Antibody substitutions at the surface of a halobacterial output domain

The target is the halobacterial output domain-containing protein of Halococcoides cellulosivorans, or one domain of it: MAPSTAVVETVAYATDRDPTTLDPLYEAIDPDALDRLIRSSADRSAEAVVRFSYLDCTITVRADGTVVVDR

The starting antibody Fv has heavy (HC) and light (LC) chains, each numbered sequentially: VH: EVKLEESGGGLVQPGGSMKLSCVASRFPLELLSINWVRQSPEKGLEWVAQINTAVKGLATHYAESVKGRFTISRDDSKSSVYLQMNNLRAEDTGIYYCTGPFGRNWGQGTLVTVSA VL: DIVMTQAAPSVPVTPGESVSISCRSSKSLLDSNGYTKLYWFLQRPGQSPQLLIYRASNRASGVPDRFSGSGSGTAFTLRISRVEAEDVGVYYCMQTLEFPYTFGAGTKLELK

In silico complex, binder last:
Amino acid sequence: MAPSTAVVETVAYATDRDPTTLDPLYEAIDPDALDRLIRSSADRSAEAVVRFSYLDCTITVRADGTVVVDR
Amino acid sequence: EVKLEESGGGLVQPGGSMKLSCVASRFPLELLSINWVRQSPEKGLEWVAQINTAVKGLATHYAESVKGRFTISRDDSKSSVYLQMNNLRAEDTGIYYCTGPFGRNWGQGTLVTVSA
Amino acid sequence: DIVMTQAAPSVPVTPGESVSISCRSSKSLLDSNGYTKLYWFLQRPGQSPQLLIYRASNRASGVPDRFSGSGSGTAFTLRISRVEAEDVGVYYCMQTLEFPYTFGAGTKLELK
């Protein structure tokens, strides 16, 4: 699963919403650029962490593509 | 939250050139399209140029008033976006901001004064 | 180019009152995906503009719920309920449907 898709789906789950009704991620960041950045991470043990706000959540994306959502 | 910081403004004569820089910190610039927006008392807020991300081919767009004179560019390895301004005119005077997508984030601005 | 019109250059208000600021566009701002590409910004004295409302009606992160946006097509309204002193500044609308992106001339909110 692409990191950008994982962000949308994780936020949808955390907020009990349908993923198709959420605001588009590209209003905050370029989702294709996010996927490229995470795919190009060279060291899975050295976390490349991207952190940003989306739908009043704080989103963290790690180098291994895992997504953490804090409300 | 990305922090954007402009620099490079100052006083320049009509016909002169100037290069503005916008440095991003706290967030990978490569994830963001970046705009330049300027502000003057006469015209208010005026969008000037945009550069998209590398995955979108670094596509650029310009306001008609600056086409052919201004060039927007980016260097993601330096977390920087630039605005090269040539053949400056009095009407280019204003505060220049760099912004994230759709005006989501704004720097503090840098003043450009074009005066004889 | 899409012309954005804010007919009122200033609006006086007493703290605690509600106010509406209008913006009109020269063509519909509805895109092919059904999004209305209208954005509102506040510039407080001495500060850079900040995003308040994106896509006509969505509050940006951290924006108090006394700010609300409405409208569609070519006519848009920013409503501020229970105005506070910190709301003083100039409010701009912007369209992003087409390049060049264009702003309204701004509406200054002033306390009486």

All structures and binding changes described here come from computation rather than laboratory measurement.

The first trial makes two substitutions in the starting design, which serves as the reference: HC L31I and HC T53Y. HC L31, in CDR-H1, rests against target A33, L34, L37 and V50 and forms a main-chain hydrogen bond with D30. HC T53, in CDR-H2, also hydrogen-bonds to D30. The pair is expected to reduce affinity greatly. No reliable binding mode emerges; tyrosine may be too bulky beside D30, but the two effects cannot be separated.

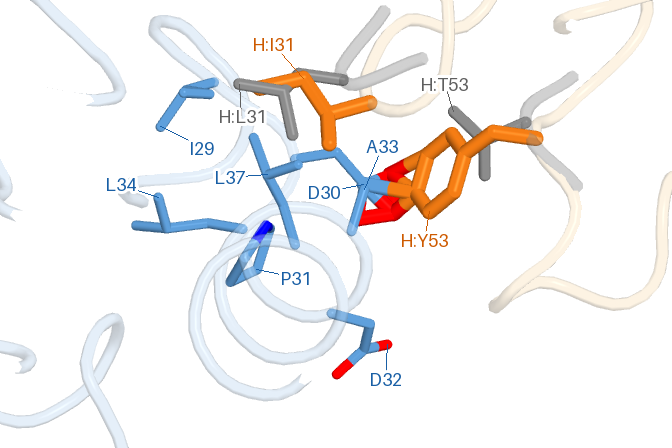
HC L31I and HC T53Y near target D30, A33, L34 and L37, with old side chains gray, new ones orange and target residues blue. Each close-up shows one of several predicted models, with close polar atoms joined by dashes; some don't hold up in repeat predictions, and the text doesn't count them.

LC R55K alters a CDR-L2 arginine that touches target P24 and forms salt bridges with D23 and E27. Predicted affinity stays about the same. Lysine keeps the D23 bridge and still touches E27, while HC E1 gains a hydrogen bond to target S53. This position apparently does not need its ion pair with E27.

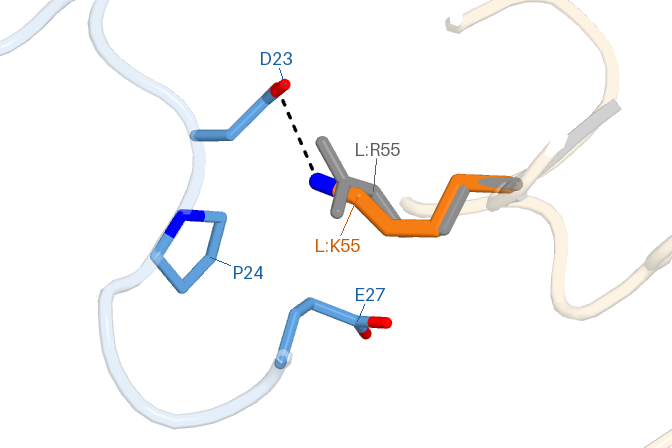
LC R55K with target D23, P24 and E27.

HC L31F replaces the leucine lying against target L34, L37 and V50, and LC K37R replaces a CDR-L1 lysine paired with target E27. A large reduction in affinity is expected. The complex cannot be modelled with confidence. Since arginine preserves the charge, crowding by the phenyl ring is a plausible, though unproven, cause.

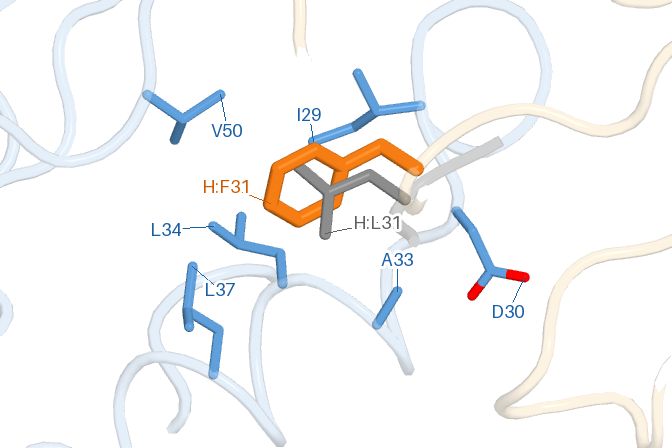
HC L31F with target I29, D30, A33, L34, L37 and V50.

HC L31H changes the same leucine, together with LC Y35V at a CDR-L1 tyrosine that touches target P24. This combination is expected to reduce affinity sharply. Again the placement of the antibody is uncertain. A polar ring may suit the hydrophobic patch poorly, and valine may fall short of P24.

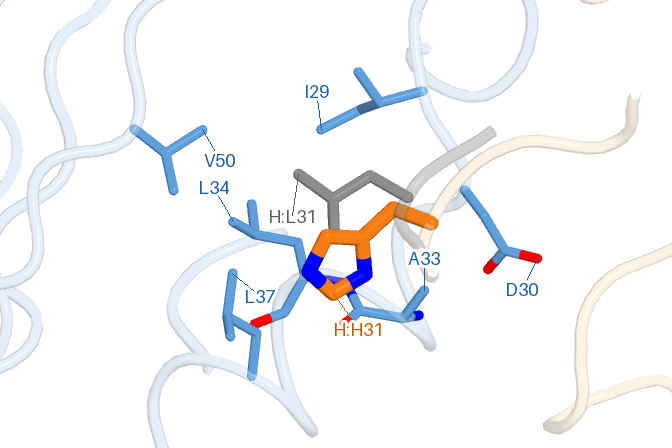
HC L31H, overlaid on the reference pose, with target I29, D30, A33, L34, L37 and V50.

HC P28I replaces a CDR-H1 proline in contact with target L37. It is expected to enhance affinity, and the variant becomes the reference. Isoleucine lies against V49 and V50 on a target strand. Its branched hydrocarbon probably covers these valines well, and removing proline may also let the loop adjust.

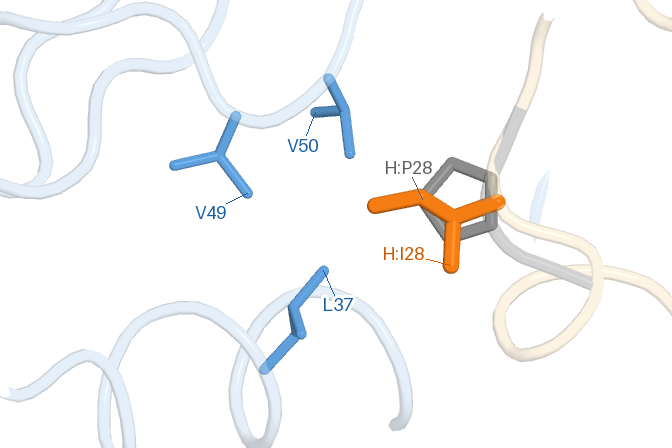
HC P28I with target L37, V49 and V50.

In CDR-H3, HC R104Y replaces an arginine that rests against target A28. The expected result is reduced affinity. Tyrosine touches and hydrogen-bonds to target E27, but the A28 contact disappears, as does that between HC F27 and target I29. A flexible, positive side chain seems better suited to this acidic region than a rigid ring.

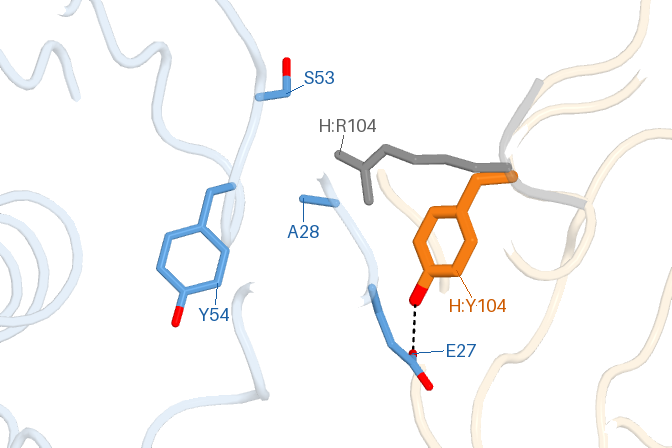
HC R104Y with target E27, A28, S53 and Y54.

The next trial combines HC F27Y and HC P101Q. The CDR-H1 phenylalanine touches target I29, R51 and F52, whereas the CDR-H3 proline only grazes Y26, E27 and A28. Together they are expected to enhance affinity, and both enter the reference. HC Y27 moves to target L37 and V49. HC Q101 meets E27 and A28 and hydrogen-bonds to the Y26 backbone, something proline's side chain cannot do. LC G62 also gains a hydrogen bond to target D56. Either substitution could account for the gain.

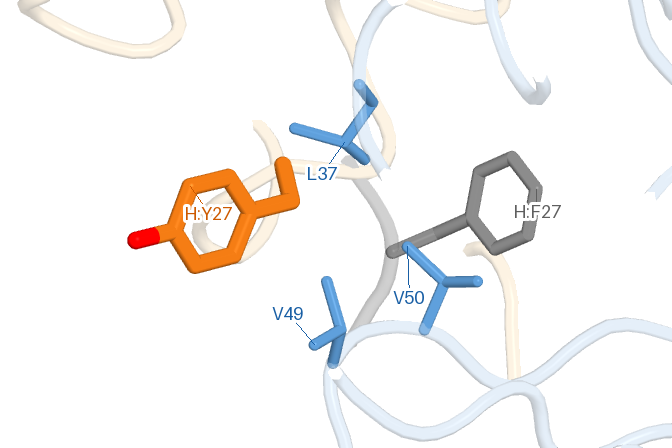
HC F27Y with target L37, V49 and V50, the earlier antibody overlaid on the new pose.

HC N52K changes a CDR-H2 asparagine that makes only glancing contact with target Y26 and D30. Affinity is expected to be essentially unchanged. The lysine finds no lasting partner, suggesting that a positive charge gains little from merely being near an acidic surface.

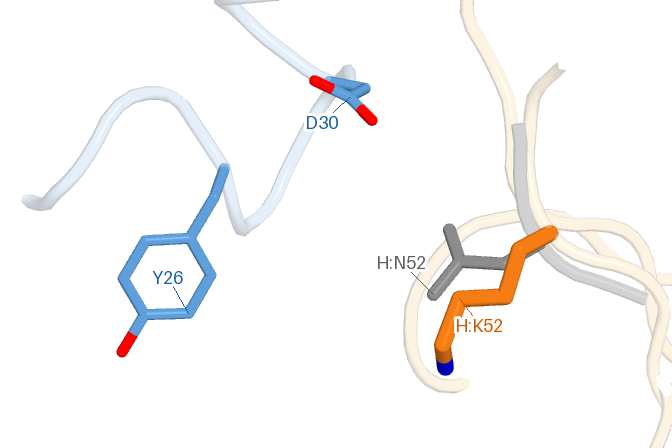
HC N52K with target Y26 and D30.

HC Q101W replaces the glutamine that bonds to the target Y26 backbone and touches E27 and A28. It is expected to reduce affinity severely. Tryptophan keeps a backbone hydrogen bond and contacts Y26, E27 and D30. HC R104 gains a salt bridge with target E27 but leaves A28, while LC K37 and LC Y54 lose their interactions with E27. The large indole probably disturbs the arrangement around that glutamate.

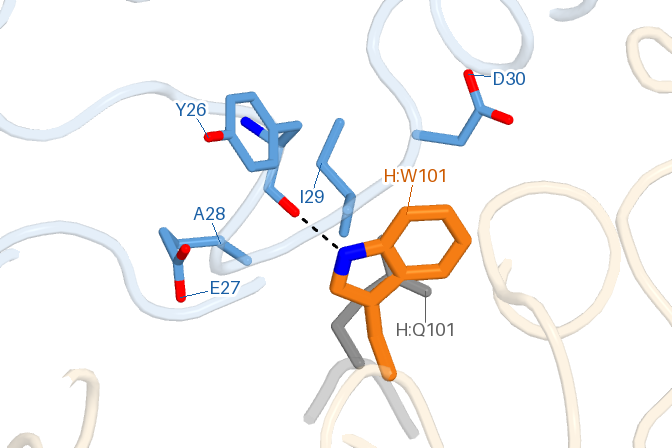
HC Q101W with target Y26, E27, A28, I29 and D30.

HC E30Q, HC F102Y and LC Y39T are tried together. The CDR-H1 glutamate skims target A33 and L37, the CDR-H3 phenylalanine lies against Y26 and E27, and the CDR-L1 tyrosine hydrogen-bonds to E27. Little change in affinity is expected. HC Q30 and HC Y102 reproduce the old contacts, while LC T39 loses touch with the target. Its hydrogen bond is either dispensable here or offset by the other changes.

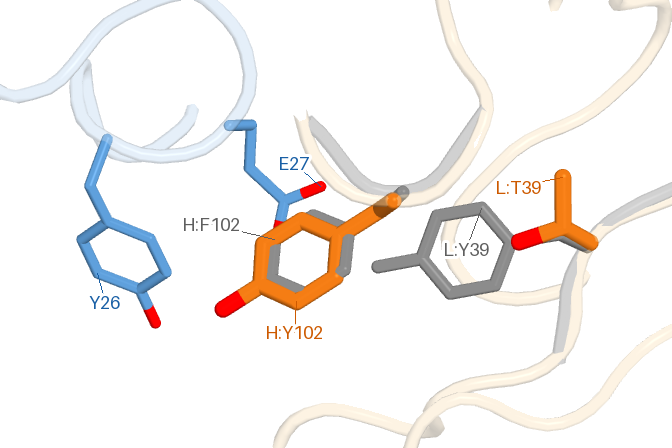
HC F102Y and LC Y39T with target Y26 and E27.

HC I28F replaces the isoleucine against target V50, and LC S61R replaces a CDR-L2 serine hydrogen-bonded to target D56. These are expected to reduce affinity. Phenylalanine touches L37 and V50, and arginine hydrogen-bonds to S53 without forming a salt bridge to D56. HC Y27 shifts toward target I29, F52 and S53, and HC L31 loses V50. The added ring may displace its neighbours, although the arginine could also contribute.

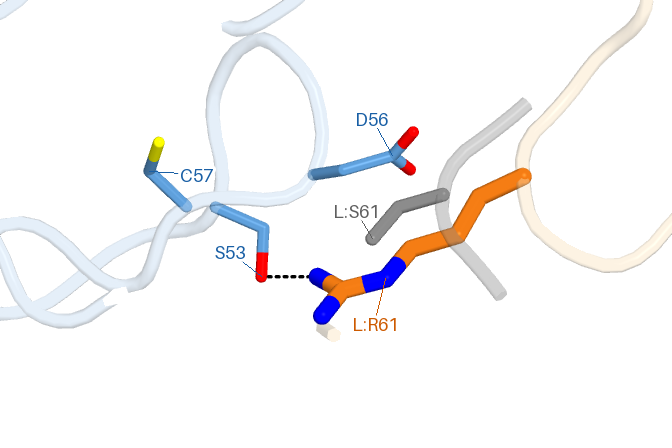
LC S61R with target S53, D56 and C57.

HC E30A, LC T36I and LC R55Y follow. The glutamate lightly brushes target A33 and L37, the CDR-L1 threonine has no persistent contact, and the arginine forms salt bridges with D23 and E27. The set is expected to enhance affinity, and all three join the reference. LC Y55 spreads across target D23, P24 and E27, hydrogen-bonding to the last. HC R104 now pairs with E27, and LC N58 hydrogen-bonds to D23. HC A30 only grazes the target and LC I36 stays clear. The tyrosine is the most visible explanation, but removing a negative charge near an acidic protein may help too.

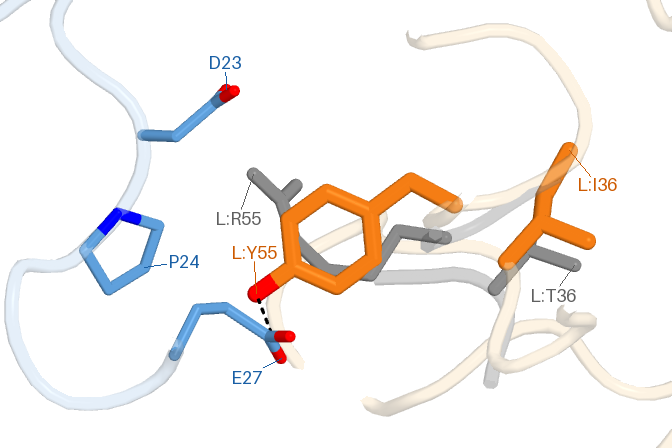
LC R55Y and LC T36I with target D23, P24 and E27.

LC Y39F removes only the hydroxyl from a tyrosine that touches and hydrogen-bonds to target E27. A reduction in affinity is expected. Phenylalanine makes no stable contact, and the LC K37 salt bridge to E27 is lost, along with contacts from HC Q101 to target I29 and LC Y55 to D23. The hydroxyl may help organize this site, though threonine's earlier tolerance suggests that its value depends on the surrounding residues.

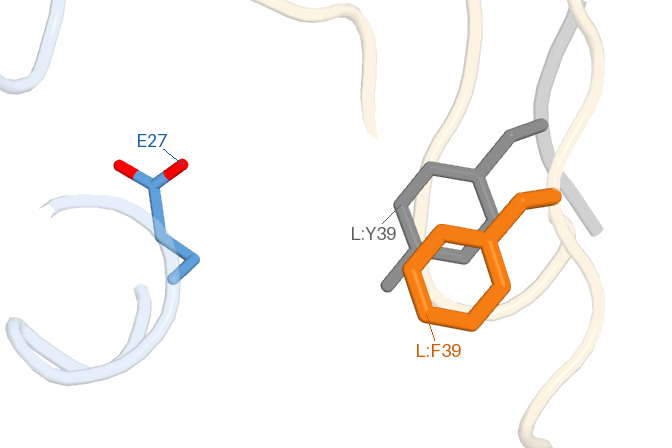
LC Y39F with target E27.

The next trial joins HC L32N, LC Y54R and LC Y55F. The CDR-H1 leucine touches target I29, the framework residue LC Y54 hydrogen-bonds to D23, and LC Y55 hydrogen-bonds to E27. They are expected to reduce affinity substantially. Arginine forms a salt bridge with D23, but phenylalanine loses the E27 hydrogen bond and asparagine scarcely reaches I29. HC I28 and HC Q101 also lose contacts. The new ion pair seemingly cannot repay these combined losses.

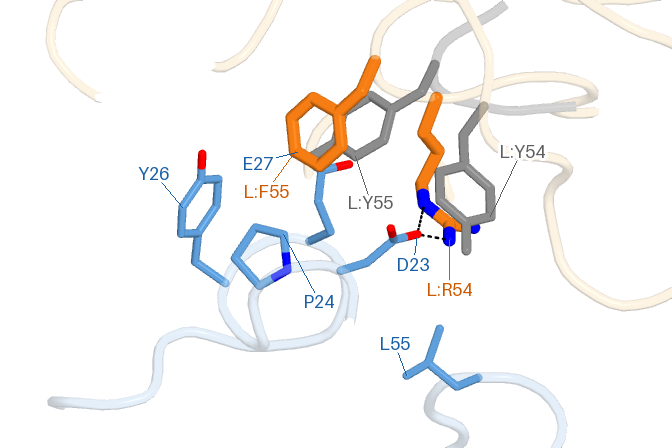
LC Y55F and LC Y54R with target D23, P24, Y26, E27 and L55.

HC Y27F restores the original residue in place of the tyrosine against target L37 and V49, while HC F102N removes the ring against Y26 and E27. Affinity is expected to fall steeply. HC F27 returns to target I29, V50, R51 and F52, and HC I28 trades V50 and F52 for L37 and V49. Asparagine hydrogen-bonds to E27 but loses Y26. Both the loop rearrangement and the lost aromatic contact may matter.

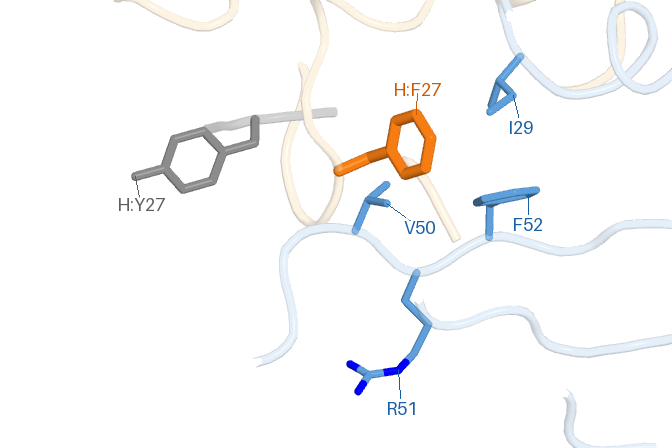
HC Y27F with target I29, V50, R51 and F52, the earlier antibody overlaid on the new pose.

HC Y27W, HC L31I and LC S61P alter, respectively, the ring against target L37 and V49, the leucine among I29, A33, L34, L37 and V50, and the serine bonded to the D56 backbone. Affinity is expected to hold roughly steady. Tryptophan and isoleucine preserve the old contacts, proline touches target S53, and HC R104 loses its E27 salt bridge. Isoleucine evidently can fit here, which casts suspicion on HC T53Y in the first trial, although the background differs.

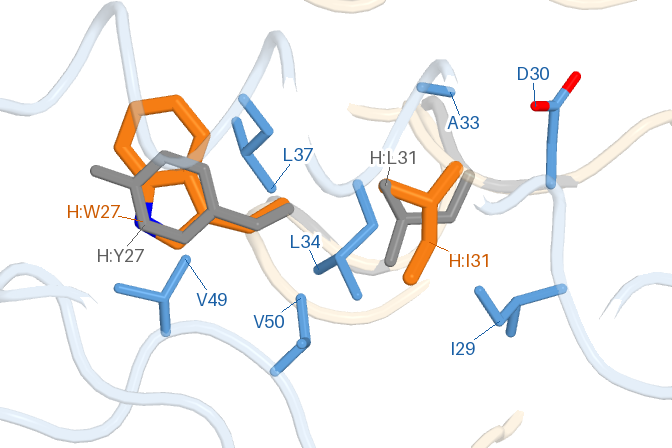
HC L31I and HC Y27W with target I29, D30, A33, L34, L37, V49 and V50.

HC Y27G removes the side chain against target L37 and V49, and LC Y55F removes the hydroxyl bonded to E27. The pair is expected to reduce affinity. Glycine makes no lasting contact, HC I28 loses target F52, and HC L31 loses L37. LC F55 keeps P24 and E27 but loses D23 and the hydrogen bond. The HC ring may support its neighbours, although neither substitution is tested alone.

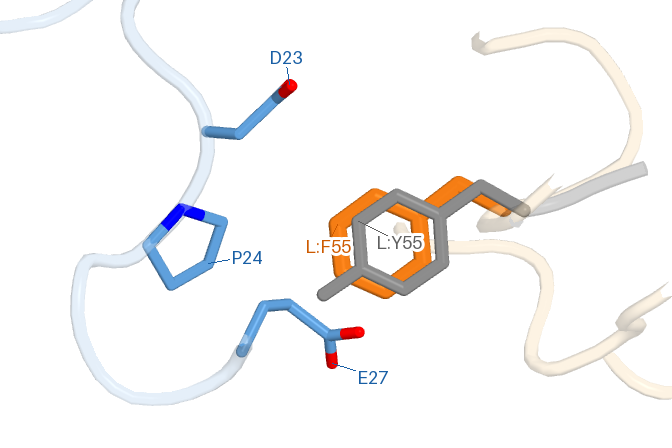
LC Y55F with target D23, P24 and E27.

HC T53S shortens the threonine that hydrogen-bonds to target D30 and touches A33, while LC Y39F again removes a hydroxyl bonded to E27. A large loss of affinity is expected. No dependable pose is found. Because LC Y39F alone costs less, the threonine's methyl group probably matters, perhaps by filling space beside A33 and orienting the hydroxyl.

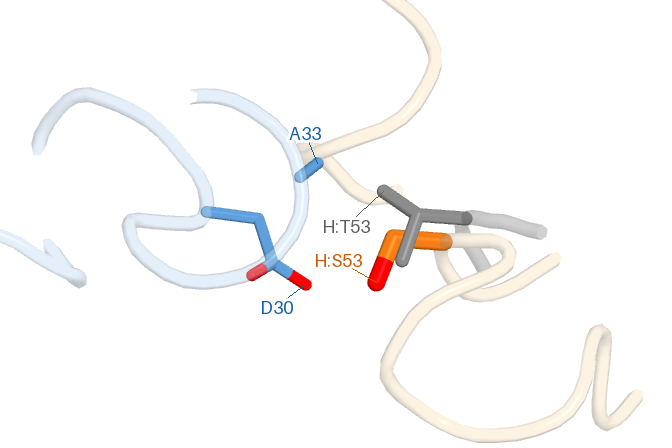
HC T53S, overlaid on the reference pose, with target D30 and A33.

The best design is the last reference, carrying HC F27Y, P28I, E30A and P101Q with LC T36I and R55Y. These substitutions are expected to enhance affinity greatly over the start, and the interface is predicted with confidence: VH: EVKLEESGGGLVQPGGSMKLSCVASRYILALLSINWVRQSPEKGLEWVAQINTAVKGLATHYAESVKGRFTISRDDSKSSVYLQMNNLRAEDTGIYYCTGQFGRNWGQGTLVTVSA VL: DIVMTQAAPSVPVTPGESVSISCRSSKSLLDSNGYIKLYWFLQRPGQSPQLLIYYASNRASGVPDRFSGSGSGTAFTLRISRVEAEDVGVYYCMQTLEFPYTFGAGTKLELK

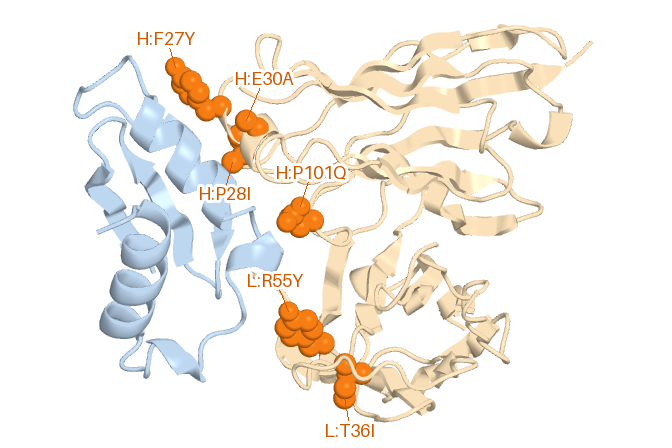
The final complex, with the target pale blue, the antibody pale orange and substituted side chains as orange spheres.

The predictions favor a binder that covers the target's hydrophobic patch of I29, A33, L34, L37, V49, V50 and F52 with CDR-H1. This calls for tyrosine or tryptophan at HC 27, isoleucine at HC 28, leucine or isoleucine at HC 31, and leucine at HC 32. Beside the patch, HC T53 hydrogen-bonds to target D30, and HC K56 pairs with D30 and D32.

Around target D23, P24, Y26 and E27, the predictions favor aromatic surfaces mixed with hydrogen-bond donors and positive charges: glutamine at HC 101, phenylalanine or tyrosine at HC 102, arginine at HC 104, lysine at LC 37, and tyrosines at LC 35, 39, 54 and 55. Several of these preferences rest on combined substitutions.

The clearest things to avoid are tryptophan at HC 101, tyrosine at HC 104 and phenylalanine at LC 39. Rings at HC 28 or 31, glycine at HC 27 and replacements for HC T53 are also suspect. A new hydrogen bond or salt bridge offers little predicted benefit when neighbouring contacts are lost in making it.